Designing an antibody against acylphosphatase

The target is acylphosphatase from Eubacteriales: MIRKHVIVRGRVQGVGFRYITSSIASKYHVTGWVRNEYDGSVEIEVQGPEHRVEMFLNELGQGYRFARIDSMDVTEIPTINALKEQQFRIRH

The starting antibody Fv, with each chain numbered sequentially, is: VH: EVQLVESGGGLVQPGGSLRLSCAASGFSLKYSWIHWVRQAPGKGLEWVASILAYRDYTSYADSVKGRFTISADTSKNTAYLQMNSLRAEDTAVYYCARQGKETIRVGSRGVVLEYWGQGTLVTVSS VL: DIQMTQSPSSLSASVGDRVTITCRASQSIGNRLAWYQQKPGKAPKLLIYSASTLHSGVPSRFSGSRSGTDFTLTISSLQPEDFATYYCQQGYSSTGILTFGQGTKVEIK

Predicted starting complex, target first:
Amino acid sequence: MIRKHVIVRGRVQGVGFRYITSSIASKYHVTGWVRNEYDGSVEIEVQGPEHRVEMFLNELGQGYRFARIDSMDVTEIPTINALKEQQFRIRH
Amino acid sequence: EVQLVESGGGLVQPGGSLRLSCAASGFSLKYSWIHWVRQAPGKGLEWVASILAYRDYTSYADSVKGRFTISADTSKNTAYLQMNSLRAEDTAVYYCARQGKETIRVGSRGVVLEYWGQGTLVTVSS
Amino acid sequence: DIQMTQSPSSLSASVGDRVTITCRASQSIGNRLAWYQQKPGKAPKLLIYSASTLHSGVPSRFSGSRSGTDFTLTISSLQPEDFATYYCQQGYSSTGILTFGQGTKVEIK
């Protein structure tokens, strides 16, 4: 199990990016959350088995036709107890 | 350019306190992991504490739990290490370091300390 | 906690020698292993991350490898500037704890 913190920059707000992020998370069975930041970026935390988190990040980074990703800043962070986070959520 | 500058080291008696500062420039501390790593004279590297400021996520080595507190002030782009109940074995050069960021093409790096300050000396002696 | 056992604690070598330093993790950490170089009076400098990837600006005579939980740093032809102390560090932070090996001092023979 690993957990990642991600800041996505570019044209990523107001284009359905958070909903696509949640869809990809469901596809790879990873948990966490996604939210918009005031500076126009999108912030993500994602947790799961290493190979599934890597598949999630790889597909997310390939882009989405209504969003332009200029950068993704990814850092590994401590995992949380899986019982405290059992799904991937869009947060505000 | 990314820079980290430690300050606040000095001579202190056992049982005393010191507060170290890690001033960051060239990046925003808000979304960065900052780590404190110490090195006793002639000894190896020992991780002390970490913080992710925007979430106030903190972690401590067992040797300092309950005595040291890591914190950050994102408005000043500065991290702090409050050291209380100091002991002779806390004598060391204290480094702050920024965790490296990953790219998708590189894959998972794990926790890697990519940028380091020059360190500040703390001496605990009676 | 994941313990990192580094060997040897010191070695003597001549310029041009091939130098090998090993580090063993007490449990699986995948490729999450970094190597640092430290010269006296200076901060550590990152050499290798992800077990085998050279950090920017690091000479190609440095290489890293992994076999299970055993990790190796190799200097193919030792140069005068390579006399330093080397540390491994596990980067598998599921617990939020970092661990360094005890270090290997590479000295001139």

All structures and binding effects described here are computed predictions, not laboratory measurements.

What does heavy-chain S108R, in CDR-H3, do to the starting design? Prediction: the variant is expected to be a weaker binder. Ser108 hydrogen-bonds to target Lys4 and Glu54, whereas the arginine variant cannot be placed reliably on the target. A long, positive side chain may fit poorly beside Lys4. The parent, meaning the best design so far, keeps serine.

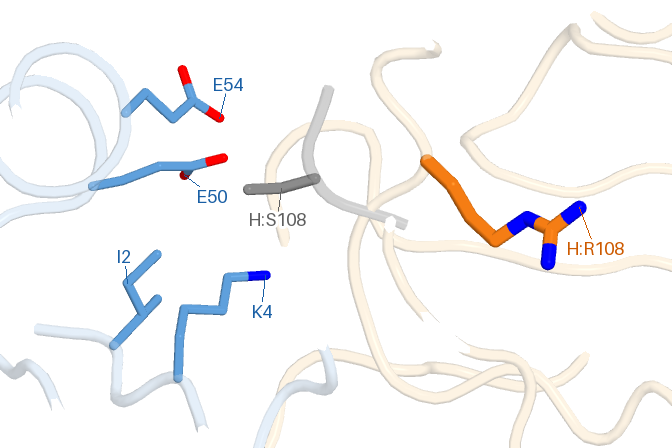
Heavy-chain S108R overlaid on the parent's pose near target Lys4 and Glu54, with the old side chain gray, the new one orange and target residues blue. These views use one predicted model apiece and draw its polar contacts as dashes; only those that persist from model to model count as bonds in the text.

How does heavy-chain E102W, in the same loop, fare? Prediction: a much weaker binder is expected. Glu102 forms a salt bridge with target Lys4 and lies against Val74, bonding to it backbone to backbone. With tryptophan, the binding position becomes uncertain. Lost charge pairing and added bulk could both be responsible, and glutamate stays.

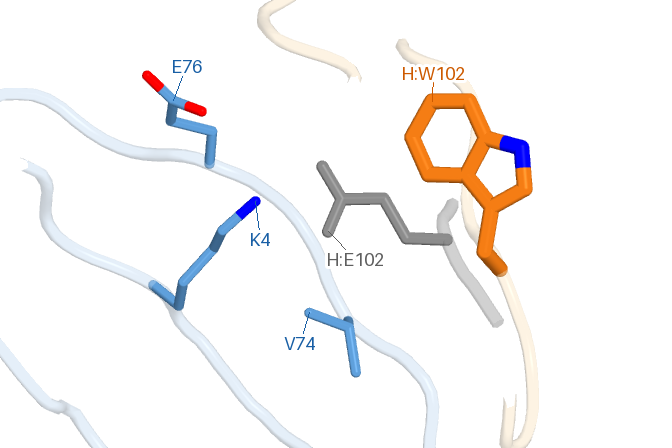
Heavy-chain E102W with target Lys4, Val74 and Glu76.

What about its neighbor, with heavy-chain K101Y? Prediction: binding is expected to stay about the same. Lys101 makes a salt bridge with target Asp73, while tyrosine rests against Asp73 and Thr75. Heavy-chain Tyr54 and Tyr57 also gain contacts with target Arg35 and Glu45, respectively. The salt bridge seems replaceable, but the parent is retained.

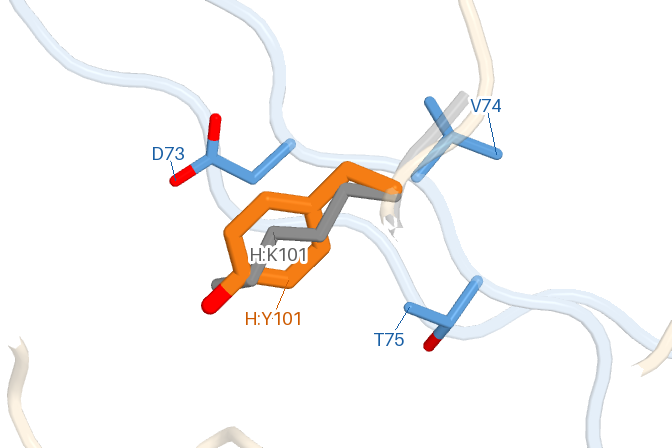
Heavy-chain K101Y with target Asp73, Val74 and Thr75.

What follows from heavy-chain Y31E, in CDR-H1? Prediction: the variant should bind much like the parent. Tyr31 lies against target His5 and Ile7 and hydrogen-bonds to Glu37. Glutamate instead pairs with target Arg9, but also comes near Asp39 and Asp73, so attraction and repulsion may cancel. The mutation is not kept.

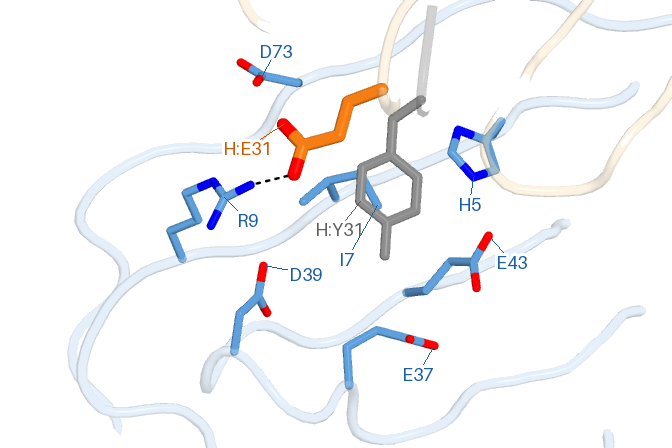
Heavy-chain Y31E with target His5, Ile7, Arg9, Glu37, Asp39 and Asp73.

Where does light-chain R32S, in CDR-L1, lead? Prediction: this is expected to be a weaker binder. Arg32 forms salt bridges with target Glu50 and Glu76, despite having Lys4 nearby. The serine variant has no dependable modelled position, plausibly because a short, neutral side chain cannot engage those acids. Arginine stays.

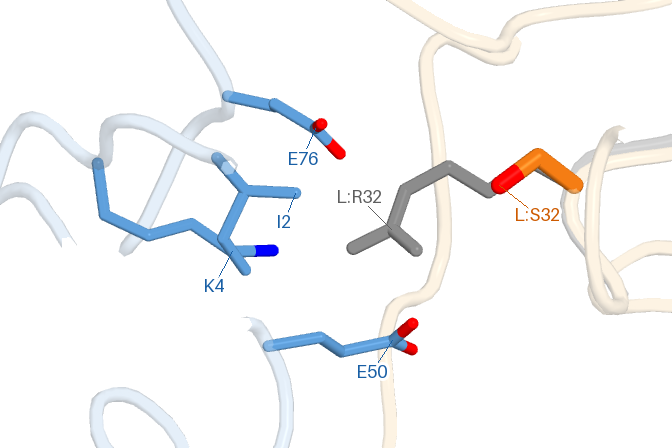
Light-chain R32S with target Lys4, Glu50 and Glu76.

Does light-chain S94A, in CDR-L3, make a difference? Prediction: little change in binding is expected. Ser94 hydrogen-bonds through its backbone to target Thr79, which alanine only grazes. Those bonds apparently contribute little in this parent, which remains in place.

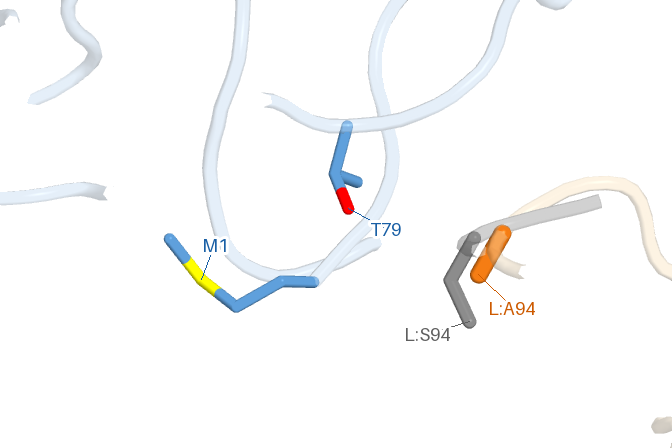
Light-chain S94A with target Met1 and Thr79.

What happens with heavy-chain Y54F, in CDR-H2? Prediction: the variant is expected to bind about as well as the parent. Tyr54 hydrogen-bonds to target His5, Glu43 and Glu45. Phenylalanine lacks the hydroxyl and instead sits against Ile7, Glu37 and Glu43, so ring packing may make up for the lost bonds. Tyrosine is retained.

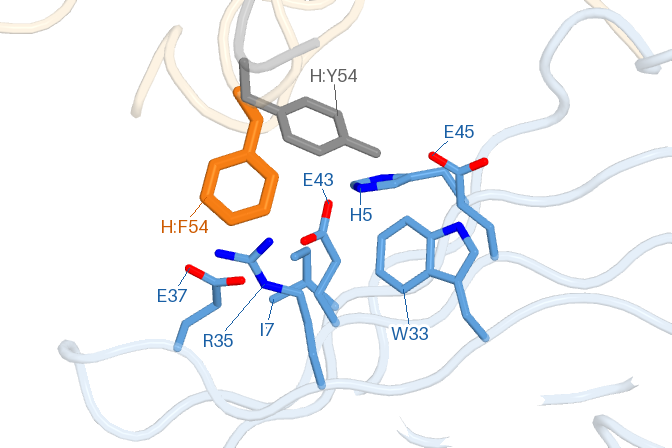
Heavy-chain Y54F with target His5, Ile7, Glu37, Glu43 and Glu45.

And heavy-chain L52I, also in CDR-H2? Prediction: the variant is expected to be a stronger binder. Leucine only brushes target Ile77, and isoleucine only brushes Thr75, so direct contact explains little. Elsewhere, heavy-chain Trp33 gains a hydrogen bond to the backbone of target Glu76, and heavy-chain Arg55 no longer sits near the like-charged target Arg35, though Tyr54 of the same loop loses its bond to target Glu43. Branching closer to the backbone may reposition these neighbors. This variant becomes the parent.

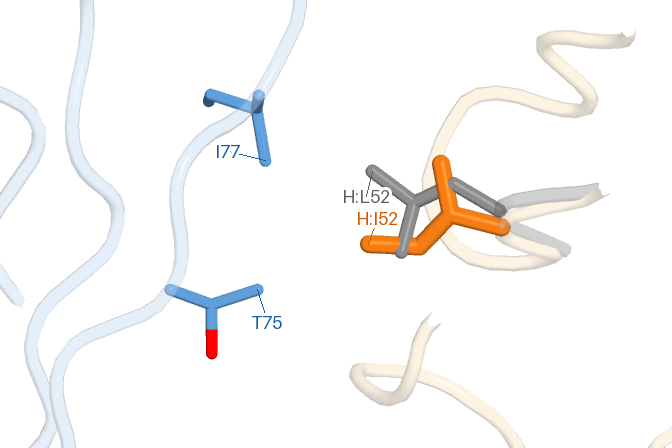
Heavy-chain L52I with target Thr75 and Ile77, the old binder overlaid on the new pose.

What comes of combining heavy-chain R55Y in CDR-H2 with I104V in CDR-H3? Prediction: a stronger binder is expected. Arg55 forms a salt bridge with target Glu45; tyrosine hydrogen-bonds to that acid and also lies against Ile77 and Pro78. Val104 keeps isoleucine's contacts with target Asn58 and Met72 and adds Leu57. Some contacts elsewhere go, including the bond from heavy-chain Ser108 to target Lys4. Broader nonpolar packing may explain the gain, but neither mutation can be credited alone. Both are carried forward.

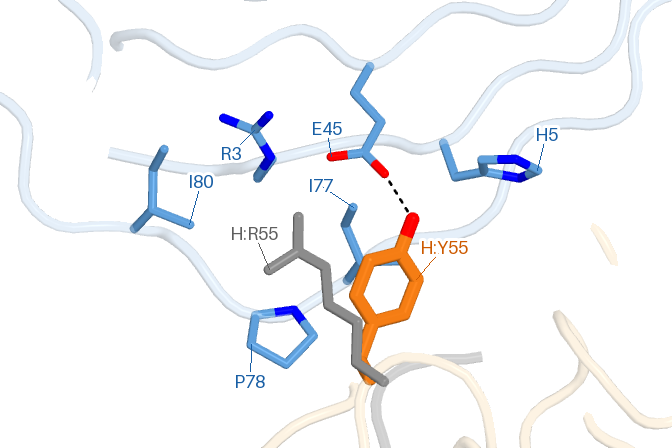
Heavy-chain R55Y with target Glu45, Ile77 and Pro78.

How does this parent respond to light-chain R32A? Prediction: the variant is expected to be a far weaker binder. Arginine's salt bridge to target Glu50 disappears, and alanine makes no lasting contact. Light-chain Ser93 and Ser94 also lose hydrogen bonds to target Glu76. Together with the serine result, this suggests that arginine anchors the light chain, and it stays.

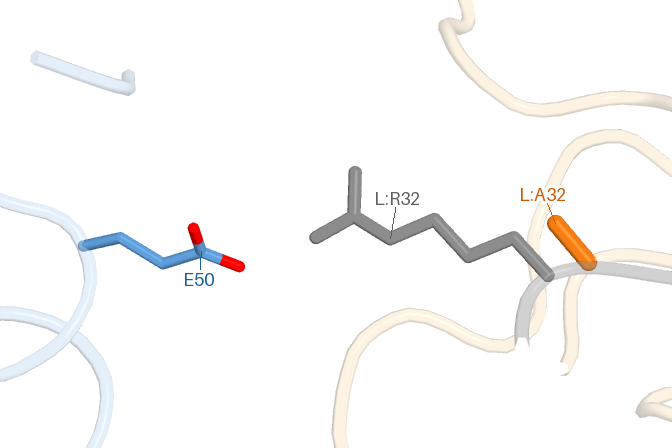
Light-chain R32A with target Glu50.

What do light-chain S94W and T95P do together in CDR-L3? Prediction: a much weaker binder is expected. In this parent, Ser94 hydrogen-bonds to target Glu76 and Thr95 rests on Pro78. Tryptophan lies across Glu76, Ile77 and Pro78 without those bonds, proline makes no persistent contact, and light-chain Ser93 also loses its bond to Glu76. Bulk or a stiffened backbone may disturb the loop, though the effects cannot be separated. Neither mutation is kept.

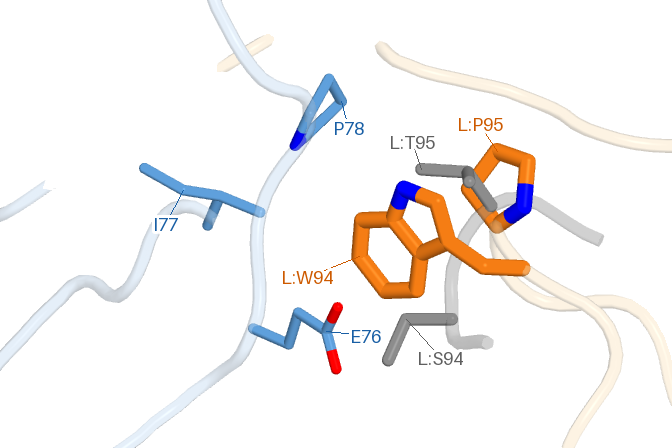
Light-chain S94W and T95P with target Glu76, Ile77 and Pro78.

What about light-chain T95D by itself? Prediction: binding is expected to be essentially unchanged. Aspartate gives up most of threonine's contact with target Pro78, and light-chain Ser93 again loses its bond to Glu76. Heavy-chain Ser108, meanwhile, gains contacts with target Lys4 and Glu50. Such gains may offset the losses, and the parent stands.

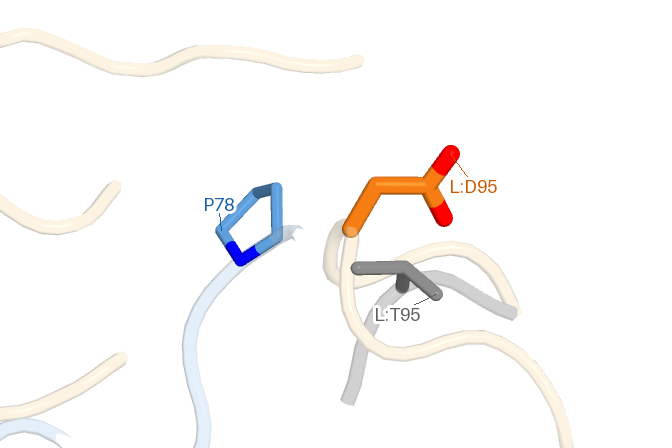
Light-chain T95D with target Pro78.

Back in CDR-H1, how does heavy-chain Y31H fare? Prediction: this variant is expected to be a stronger binder. Tyr31 now sits against target His5 and hydrogen-bonds to Glu43. Histidine keeps only the His5 contact, while heavy-chain Ser108 regains its bond to target Lys4. The smaller ring may let the antibody settle better, although the contacts leave the cause unclear. His31 joins the parent.

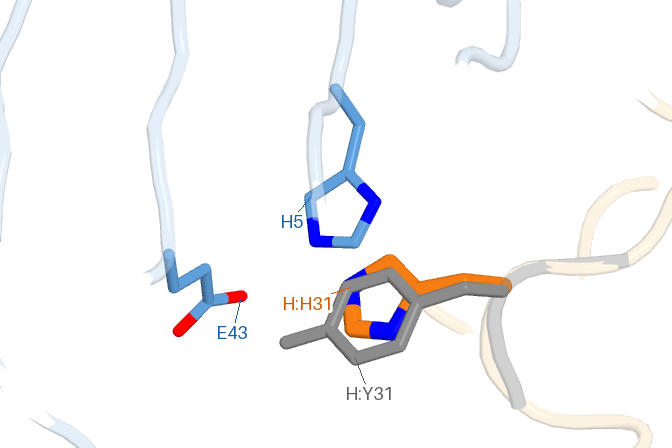
Heavy-chain Y31H with target His5 and Glu43.

What is the effect of heavy-chain S108T? Prediction: it should bind about as well as the parent. Serine here hydrogen-bonds to target Lys4 and Glu50, and threonine keeps the Lys4 bond. Set beside the arginine result, this suggests that a small hydroxyl side chain suits the site. Serine is retained.

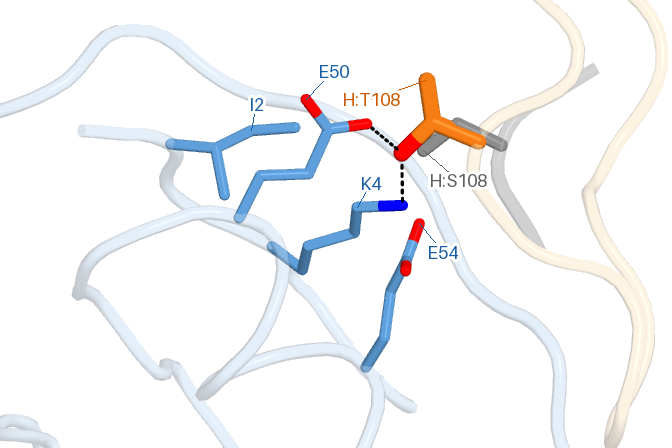
Heavy-chain S108T with target Lys4, Glu50 and Glu54.

What does heavy-chain R109Q, next along CDR-H3, change? Prediction: the variant is expected to be a stronger binder. Neither residue makes sustained contact with the target, and the only new proximity puts heavy-chain Glu102 near the like-charged target Glu76. The contacts therefore do not explain the gain, which might come from loop shape or overall charge. Gln109 is carried forward.

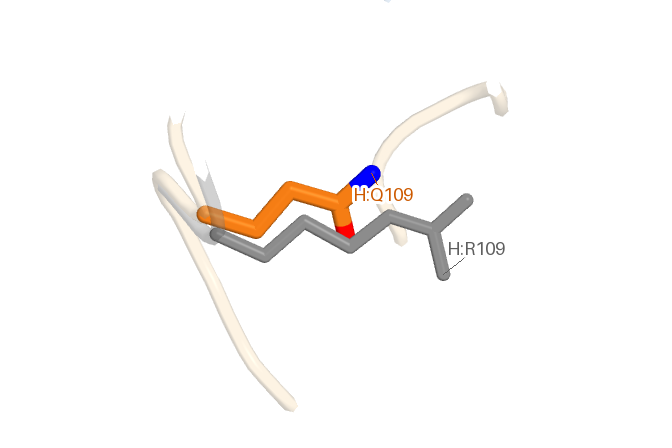
Heavy-chain R109Q, with no target residue close enough to be drawn.

And heavy-chain H31Q? Prediction: a far weaker binder is expected. Histidine rests on target His5, whereas glutamine only skims His5, Ile7 and Glu43. The antibody shifts, and despite some new contacts, heavy-chain Tyr55 leaves target Pro78 and heavy-chain Lys101 loses a hydrogen bond to Thr75. Glutamine may fail to hold this spot because it offers neither a ring nor the salt bridge that glutamate made in an earlier parent. Histidine stays.

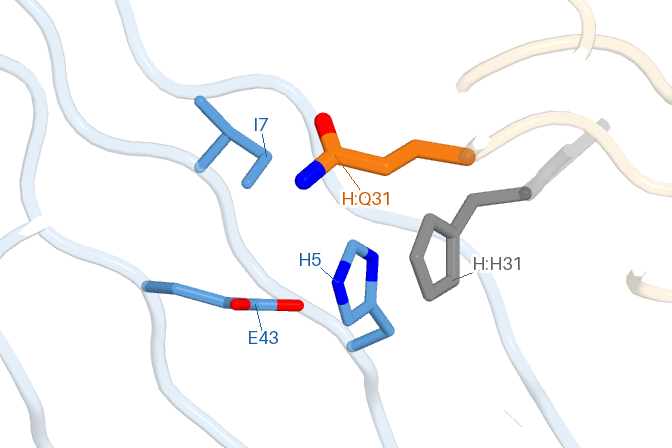
Heavy-chain H31Q with target His5, Ile7 and Glu43.

The best design carries heavy-chain Y31H, L52I, R55Y, I104V and R109Q, and is expected to be a much stronger binder than the starting antibody: VH: EVQLVESGGGLVQPGGSLRLSCAASGFSLKHSWIHWVRQAPGKGLEWVASIIAYYDYTSYADSVKGRFTISADTSKNTAYLQMNSLRAEDTAVYYCARQGKETVRVGSQGVVLEYWGQGTLVTVSS VL: DIQMTQSPSSLSASVGDRVTITCRASQSIGNRLAWYQQKPGKAPKLLIYSASTLHSGVPSRFSGSRSGTDFTLTISSLQPEDFATYYCQQGYSSTGILTFGQGTKVEIK

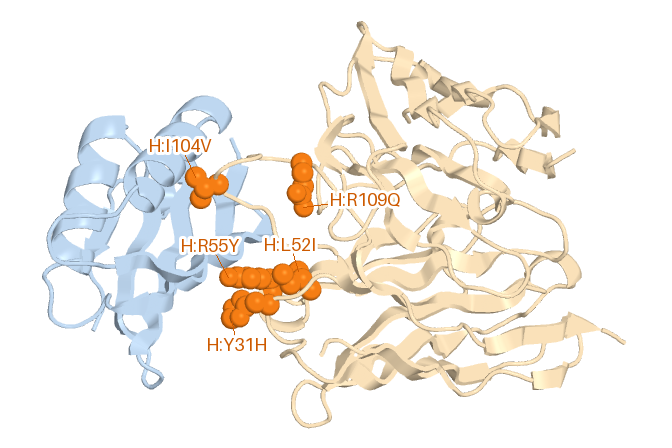
The whole final complex, with the target pale blue, the binder pale orange and the side chains that differ from the start as orange spheres.

What, then, does this target want from a binder? The predictions favor complementary charges at two anchors: heavy-chain Glu102 against target Lys4, with its backbone bonded to Val74, and light-chain Arg32 against target Glu50. They also favor a small hydroxyl side chain at heavy-chain 108 near target Lys4, and a compact ring, histidine, at heavy-chain 31 against target His5.

Heavy-chain Tyr55 and Val104 are favored as a pair, the aromatic ring spanning target Glu45, Ile77 and Pro78 and the small hydrophobic side chain meeting Leu57, Asn58 and Met72. Target Glu76 takes hydrogen bonds from heavy-chain Trp33 and light-chain Ser93 and Ser94. Heavy-chain Ile52 and Gln109 seem to help indirectly, while heavy-chain 54 and 101 and light-chain 94 and 95 each tolerate the single substitution tried. The predictions argue against tryptophan at heavy-chain 102, arginine at 108, glutamine at 31, short neutral replacements for light-chain Arg32, and tryptophan with proline at light-chain 94 and 95.